# A nanobody against a Bacillales transposase family protein

We began with a nanobody that lay against the strands of its target, a transposase family protein from Bacillales, gripping mainly through CDR2 and CDR3. Every structure, and every effect of a sequence change, came from computer prediction rather than measurement.

The target sequence, possibly a single domain: MKNFEEEYNVFQDALEIPKPWYVFHNELAKEENTLHIYIEYQSGAEFSCPNCGKTGCKVHDIQDQDRTWRHLNFWQYKTILHARMPRVKCESCGKIRTVVIDWERPGAGF

The starting nanobody, numbered sequentially rather than by an antibody scheme: QVQLQESGGGLVQAGGSLRLSCAASGSDTDFIAMGWYRQAPGKQREFVAISPDRGAYYAGSVKGRFTISRDNAKNTVYLQMNSLEPEDTAVYYCNVKSRTAQYWGQGTQVTVSA

The predicted pose of the binder on its target:
């Protein structure tokens, strides 16, 4: 028996999830009529400061709990995105702030 | 190609603990996620736990009892199973994901007696 399956992650493409973010798990909960999509960012990723726009800010910490967002339905299923949000320390502003993402908005990138 | 070797299964009494291990080897071991699934007789394979680069996600039925961890230097993922119940009886499969593919182990039997 083969132990290999080619995996085409259609949700990464369809939702236009940009690097350094990636989809690593999805779960179709048919009894709840819900599609869950789980998203993470790559180790070593840097982000722009939400306040001043300085690029290359390093991750300071990450929230323990997932945040969730409602996205456009996938056919009859409600779509819920899950991700833990990092905070970055901006050297220019001297403050620690939660990163801003664009991929959580309904219809973004379609 | 990637080869997966599970170990750590066996027979345990309810309330007991087991630790599963899955070592990955081969030519492509840059995995974005490693995890565990299980299949009880007559049932579909179901999600148990998965670990991306950071963090862990669990099925509701095992949350609080099971802990997944990774040793990236050894390309090994572990599942610590505590407070085992007879309903946890299943073949446990290791799963690893790259950007383009996923791979499955042969499975290891876990049997929890009342």
């Amino acid at each position: 028996m083969k132990n290999f399956e080619e995996e085409y992650n259609v949700f990464q493409d369809a939702l236009e999830i940009p690097k350094p973010w990636y989809v690593f798990h999805n779960e179709l909960a048919k009894e709840e009529n819900t599609l869950h999509i789980y998203i993470e960012y790559q180790s070593g990723a840097e982000f722009s400061c939400p306040n001043c726009g300085k690029t290359g800010c390093k991750v300071h910490d990450i929230q323990d709990q997932d945040r969730t967002w409602r996205h456009l339905n996938f056919w009859q299923y409600k779509t819920i995105l899950h991700a833990r949000m990092p905070r970055v320390k901006c050297e220019s502003c001297g403050k620690i702030r939660t990163v801003v993402i664009d991929w959580e908005r309904p219809g973004a990138g379609f | 190609q990637v080869q997966l070797q599970e170990s750590g299964g066996g027979l345990v009494q309810a309330g007991g603990s087991l630790r599963l291990s899955c070592a990955a080897s081969g030519s492509d071991t840059d995995f974005i996620a490693m995890g565990w699934y299980r299949q009880a007789p007559g049932k579909q394979r179901e999600f148990v736990a998965i670990s991306p680069d950071r963090g862990a996600y669990y099925a509701g039925s095992v949350k609080g009892r099971f802990t997944i961890s990774r040793d990236n230097a050894k390309n090994t993922v572990y599942l610590q199973m505590n407070s085992l119940e007879p309903e946890d009886t299943a073949v446990y499969y290791c799963n690893v994901k790259s950007r383009t593919a996923q791979y499955w182990g042969q499975g290891t039997q876990v049997t929890v007696s009342a």

In CDR2, Ile50, Pro52 and Tyr57 surrounded the target's Phe24, while Arg54 formed a salt bridge with its Glu40. Nanobody residues 100, 102 and 104 paired backbone to backbone with the target's Glu7, Glu5 and Asn3. Each mutant was made from the best design so far, the template, and compared with it.

## I32V, A33G and R99K

We started by shortening three nanobody side chains. Ile32 rested on the target's Tyr22, Ala33 grazed its Phe24, and Arg99 had no steady partner. Together, the edits were predicted to weaken binding. No reliable pose emerged, so there were no new contacts to inspect and no single edit to blame.

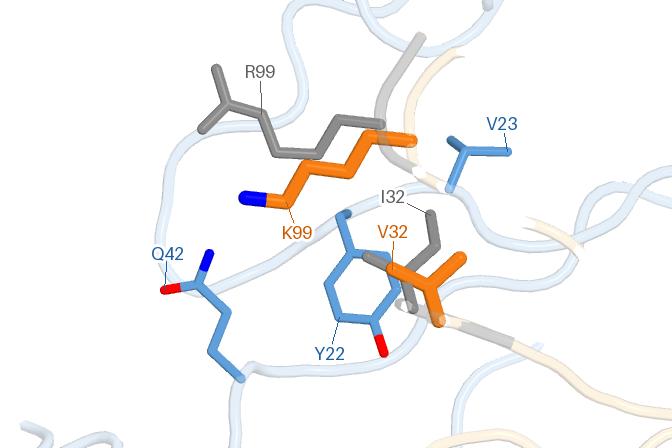
R99K and I32V near the target's Tyr22, Val23 and Gln42, with old side chains gray, new ones orange and target residues blue. Here and below, any dashes link polar atoms that lie close in one sampled model; a bond that most other predictions lack is treated as absent in the text.

## I32P and Y103L

Here the edits replaced Ile32, on the target's Tyr22, and Tyr103, on its Phe4. The modelled interface held about level, and the template stayed. Pro32 touched the target's Tyr22 and Gln42, while Leu103 found no regular partner. Arg54 lost its salt bridge, but Arg99 gained hydrogen bonds to the target's Gln12 and Ile17, so gains and losses may have cancelled.

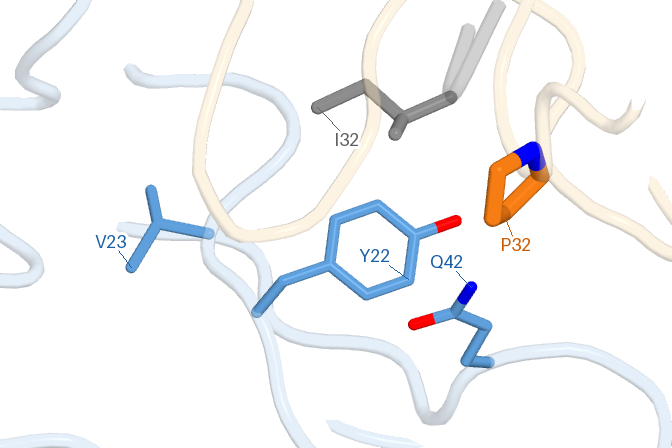
I32P beside the target's Tyr22, Val23 and Gln42.

## S98N

Ser98, in CDR3, made no consistent contact with the target. Changing it to asparagine left predicted binding essentially unchanged. Asn98 gained a hydrogen bond from its backbone to the target's Tyr8, while Arg54 lost one to the target's Tyr41, perhaps an even trade.

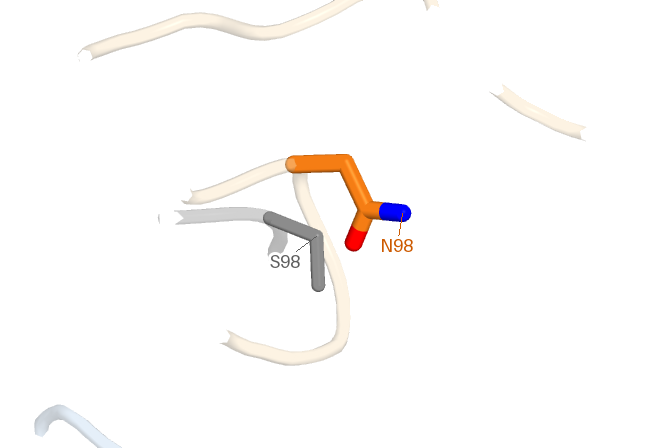
S98N, with no target residue close enough to be drawn.

## I50G and Y57S

In CDR2, Ile50 covered the target's Phe24 and His25. Tyr57 lay against its Phe24, Tyr38 and Asp66, also hydrogen bonding to the aspartate. This mutant was expected to be a far weaker binder, and it had no dependable pose. Glycine and serine probably left too little side chain to cover that aromatic patch.

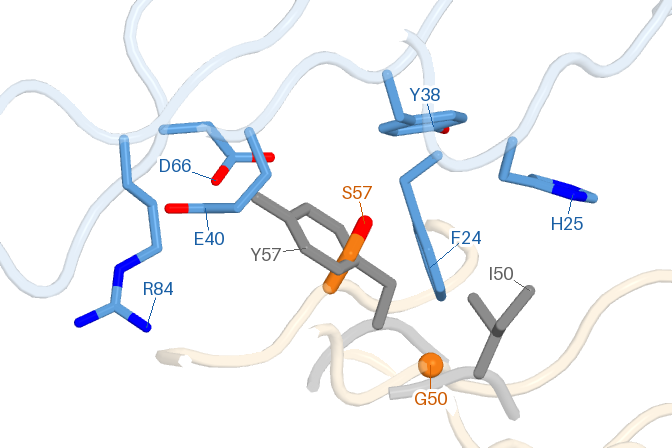
Y57S and I50G facing the target's Phe24, His25, Tyr38 and Asp66.

## I32W and Y57H

Next, tryptophan replaced Ile32 on the target's Tyr22, and histidine replaced Tyr57 on the Phe24 and Tyr38 patch. The modelled interface improved, and this mutant became the template. Trp32 packed against the target's Tyr22 and hydrogen bonded to it through the nanobody backbone. His57 met the target's His25 and Tyr38 and hydrogen bonded to its Glu27. Rings at both positions plausibly suited this aromatic surface, though we could not divide the credit.

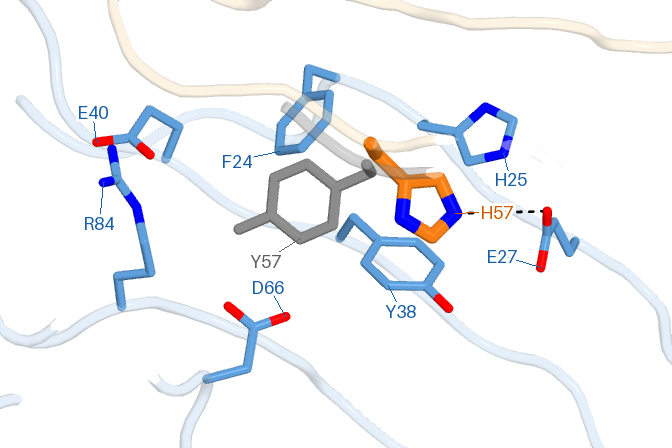
Y57H among the target's Phe24, His25, Glu27 and Tyr38.

## I50T and R99F

Ile50 sat on the target's Phe24 and His25, and Arg99 now lay near the like charge of its Lys19. The pair of edits was predicted to weaken binding. Thr50 kept the same partners, and Phe99 packed against the target's Gln12 and Lys19. Removing the charge repulsion was evidently not enough. Threonine may have covered the rings less well, or phenylalanine may have been a poor substitute for a flexible, polar arginine.

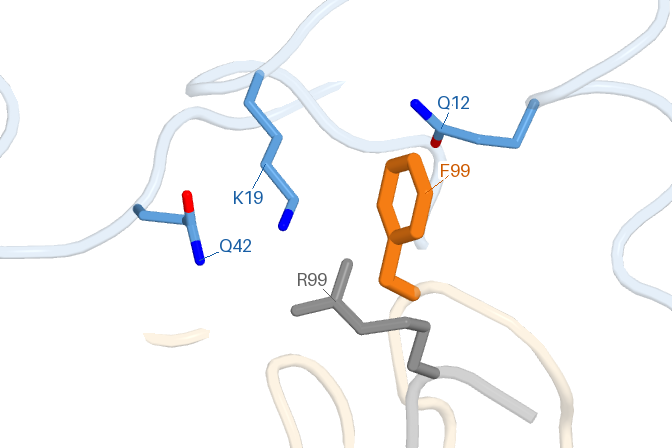
R99F near the target's Gln12, Lys19 and Gln42.

## W32D, R54I and R99P

These edits spanned all three CDRs. Trp32 held the target's Tyr22, Arg54 lay against its Tyr41 and bonded through the backbone to its Arg84, and Arg99 neighbored its Lys19. The modelled interface deteriorated sharply, leaving no trustworthy pose. Lost aromatic packing or a proline constraining CDR3 could have contributed, but the causes could not be separated.

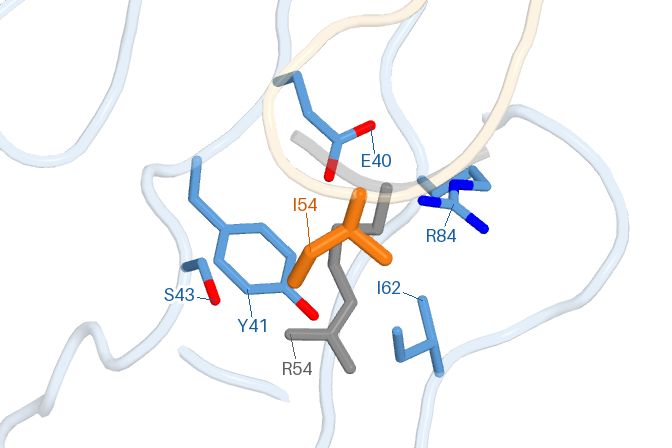
R54I near the target's Glu40, Tyr41, Ile62 and Arg84.

## F31D, D53R and R54H

Phe31 had no steady partner, Asp53 hydrogen bonded to the target's Tyr22 and Ser43, and Arg54 sat beside the target's similarly charged Arg84. The three edits were predicted to strengthen binding, and all were carried forward.

The pose shifted. Asp31 touched the target's Ser43, Arg53 hydrogen bonded to its Glu40 and Tyr41, and His54 packed against its Ile62 and Arg84. Trp32 left the target's Tyr22, while His57 reached its Phe24. Moving the positive charge along by one residue may have eased repulsion from the target's Arg84 while keeping an arginine near its Glu40.

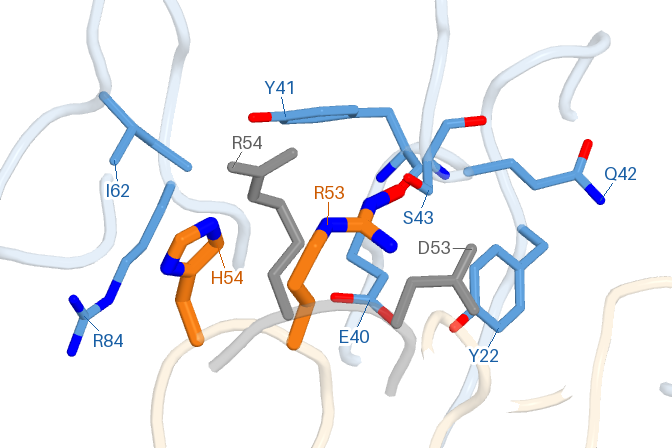
D53R and R54H beside the target's Glu40, Tyr41, Ser43, Ile62 and Arg84.

## A33S and R99N

In this new pose, Arg99 lay against the target's Gln12, Lys19, Tyr22 and Gln42 and hydrogen bonded to the backbone of its Ile17 and Trp21. Ala33 only brushed the target's Tyr22, Phe24 and Glu40. A much weaker binder was expected from this mutant. Both new side chains made only glancing contacts, and CDR2 lost packing on the target's Tyr41 and Arg84. Asparagine was probably too short to replace arginine's network, although A33S may have shared the blame.

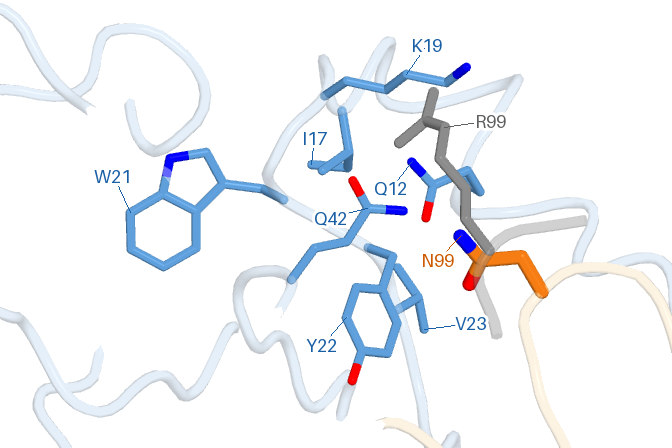
R99N near the target's Gln12, Ile17, Lys19, Trp21 and Tyr22.

## T100D

Thr100 paired its backbone with that of the target's Glu7. With aspartate there, the modelled interface improved, giving us a new template. The backbone pairing remained, and Arg53 gained a hydrogen bond to the backbone of the target's Gln42. The local contacts did not explain the gain. Attraction to the target's nearby Lys19 was conceivable, but no salt bridge appeared.

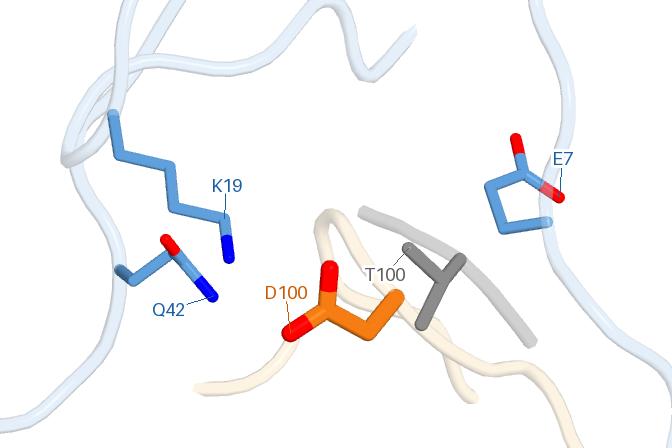
T100D near the target's Glu7, Lys19 and Gln42.

## S98N alongside Asp100

Ser98 now skimmed the target's Glu7, Tyr22 and Gln42. On this template, the asparagine edit was predicted to weaken binding. Asn98 kept the same faint contacts, but Arg53 lost its bond to the target's Gln42, and Val2 and Tyr103 lost contacts with its Asn3. Since the edit had been neutral earlier, its effect seemed indirect and dependent on its surroundings.

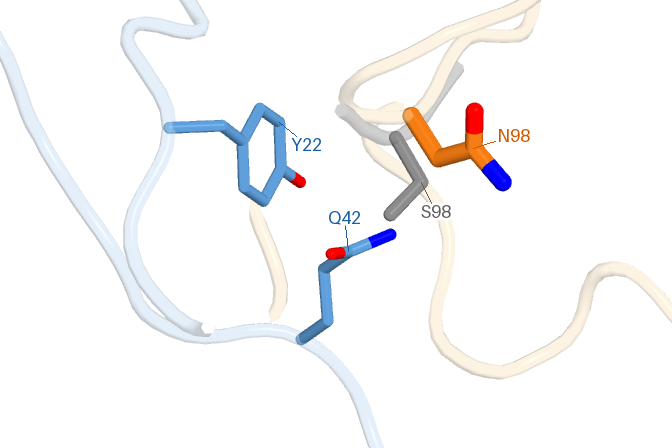
S98N near the target's Tyr22 and Gln42.

## A101G

Ala101 rested its methyl group on the target's Phe4. Removing that group made little difference to predicted binding, so alanine stayed. Gly101 only skirted the target's strand, and Arg53 lost its salt bridge to the target's Glu40 and its hold on Tyr41. New contacts from Asp31 to the target's Ser43 and from Trp32 to its Tyr22 may have compensated.

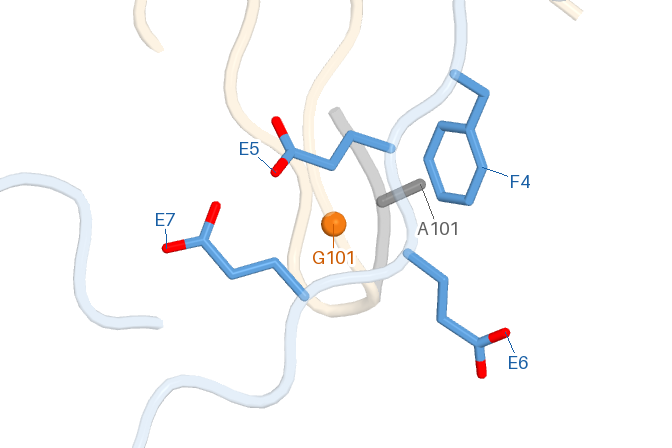
A101G along the target's Phe4, Glu5, Glu6 and Glu7, with the old binder laid onto the new pose.

## W32F, S98N and A101G

Trp32 by now just grazed the target's Ser43, Ser98 remained lightly engaged, and Ala101 touched the target's Phe4. This combination was expected to be a weaker binder. None of the new residues made firm contact. Arg53 and Arg99 lost contacts with the target's Gln42, and Gln102 stopped packing on its Glu5. S98N alone had been unfavorable on this template, so we could not assume that Phe32 was responsible.

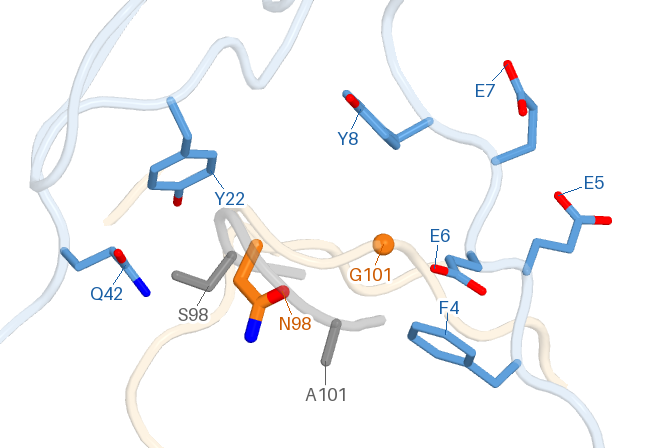
A101G and S98N near the target's Phe4, Glu5, Glu7, Tyr22 and Gln42.

## D30N and Q102R

Asp30 lay at the fringe, by the target's Ser43. Gln102 paired its backbone with the target's Glu5 and hydrogen bonded to both Glu5 and Glu7. The modelled interface neither improved nor deteriorated appreciably. Asn30 had no steady partner, while Arg102 kept the backbone pairing and formed a salt bridge with the target's Glu7. That bridge may simply have replaced glutamine's hydrogen bonds.

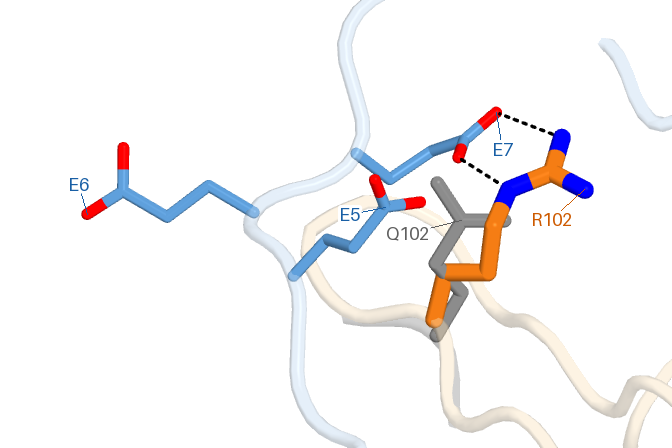
Q102R beside the target's Glu5, Glu6 and Glu7.

## S98N and Q102R

This mutant changed both the lightly engaged Ser98 and Gln102, the partner of the target's Glu5 and Glu7. Predicted binding stayed about the same. Asn98 remained peripheral, Arg102 again bridged to the target's Glu7, and Arg53 lost its bond to the target's Gln42. The penalty of S98N alone did not show here, for reasons the contacts left unclear.

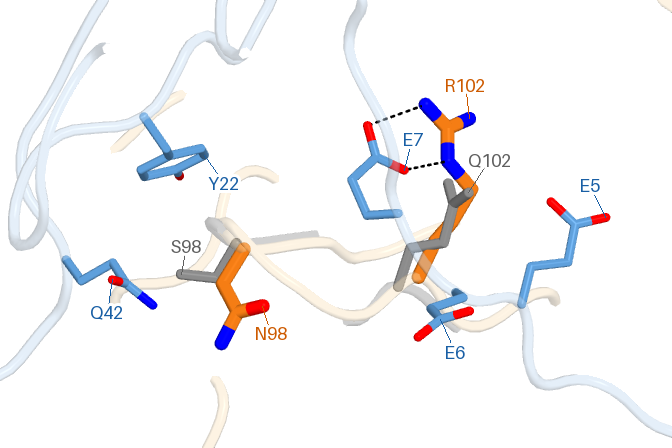
Q102R and S98N near the target's Glu5, Glu7, Tyr22 and Gln42.

## D31S, P52R and R99Q

Asp31 sat loosely by the target's Glu40 and Ser43, Pro52 pressed on its Phe24, and Arg99 reached the backbone of its Ile17 and Trp21. These edits were predicted to weaken binding greatly, and no convincing pose was found. A bulky charge may have fitted poorly against the target's Phe24, and glutamine may have lacked arginine's reach.

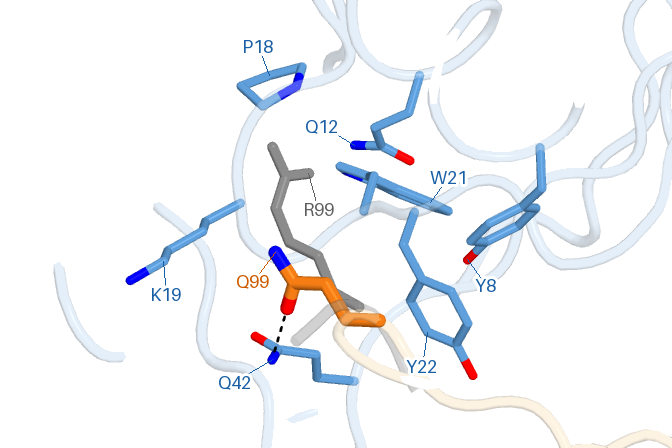
R99Q near the target's Gln12, Lys19, Trp21, Tyr22 and Gln42.

## Q102R

Here the only edit was at Gln102, which lay along the target's Glu5 and Glu7. The mutant was expected to bind about as well as the template, which we kept. Arg102 once more made its salt bridge to the target's Glu7. Elsewhere, Arg53 lost bonds to the target's Glu40, Tyr41 and Gln42, while Asp31 gained bonds to its Gln42 and Ser43. A new salt bridge, then, did not guarantee a better prediction.

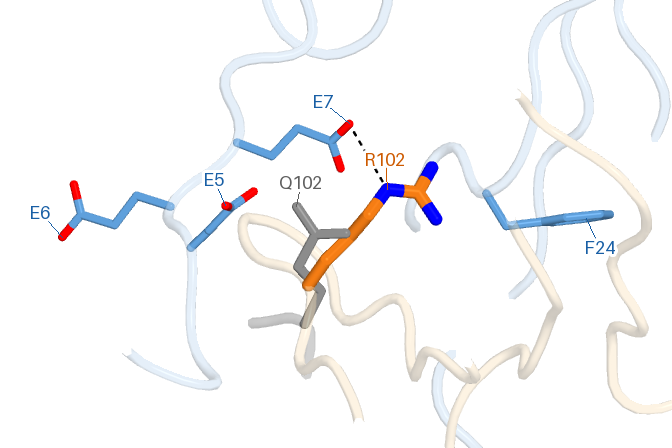
Q102R near the target's Glu5, Glu6, Glu7 and Phe24.

## The resulting design

The best design carried F31D, I32W, D53R, R54H, Y57H and T100D. It was expected to be a far stronger binder than the starting nanobody, although its modelled interface was only moderately confident.

Its sequence: QVQLQESGGGLVQAGGSLRLSCAASGSDTDDWAMGWYRQAPGKQREFVAISPRHGAHYAGSVKGRFTISRDNAKNTVYLQMNSLEPEDTAVYYCNVKSRDAQYWGQGTQVTVSA

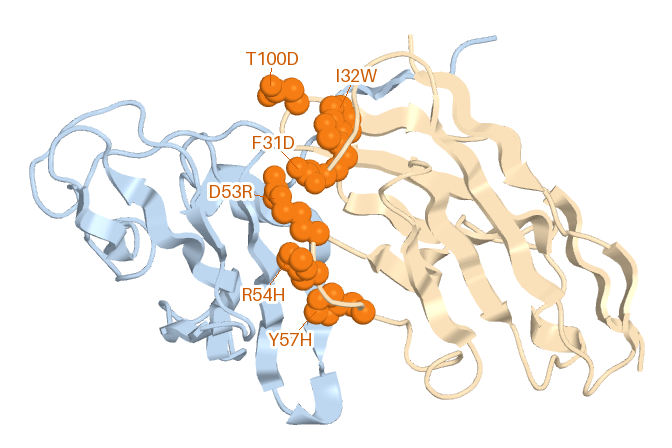
The whole final complex, with the target pale blue, the nanobody pale orange and side chains that differ from the start as orange spheres.

## What this target wanted

The predictions favored a well-covered aromatic patch. The nanobody's Phe47, Ile50, Pro52 and His57 supplied hydrophobic or ring surfaces for the target's Phe24, His25 and Tyr38. Nearby, they favored arginine at nanobody position 53, facing the target's Glu40, and histidine at 54, against its Arg84, though these arrived together with Asp31.

In CDR3, they favored backbone pairing along the target's Asn3 to Glu7, with aspartate at nanobody position 100 and either glutamine or arginine at 102. Lys97, never edited, formed a salt bridge with the target's Glu7. The long Arg99 reached the backbone of the target's Ile17 and Trp21, and every mutant that replaced it fared worse, although each carried other edits too.

The changes to avoid, by these predictions, were stripping positions 50 and 57 together, replacing Arg99, and introducing Asn98, which never brought a net gain.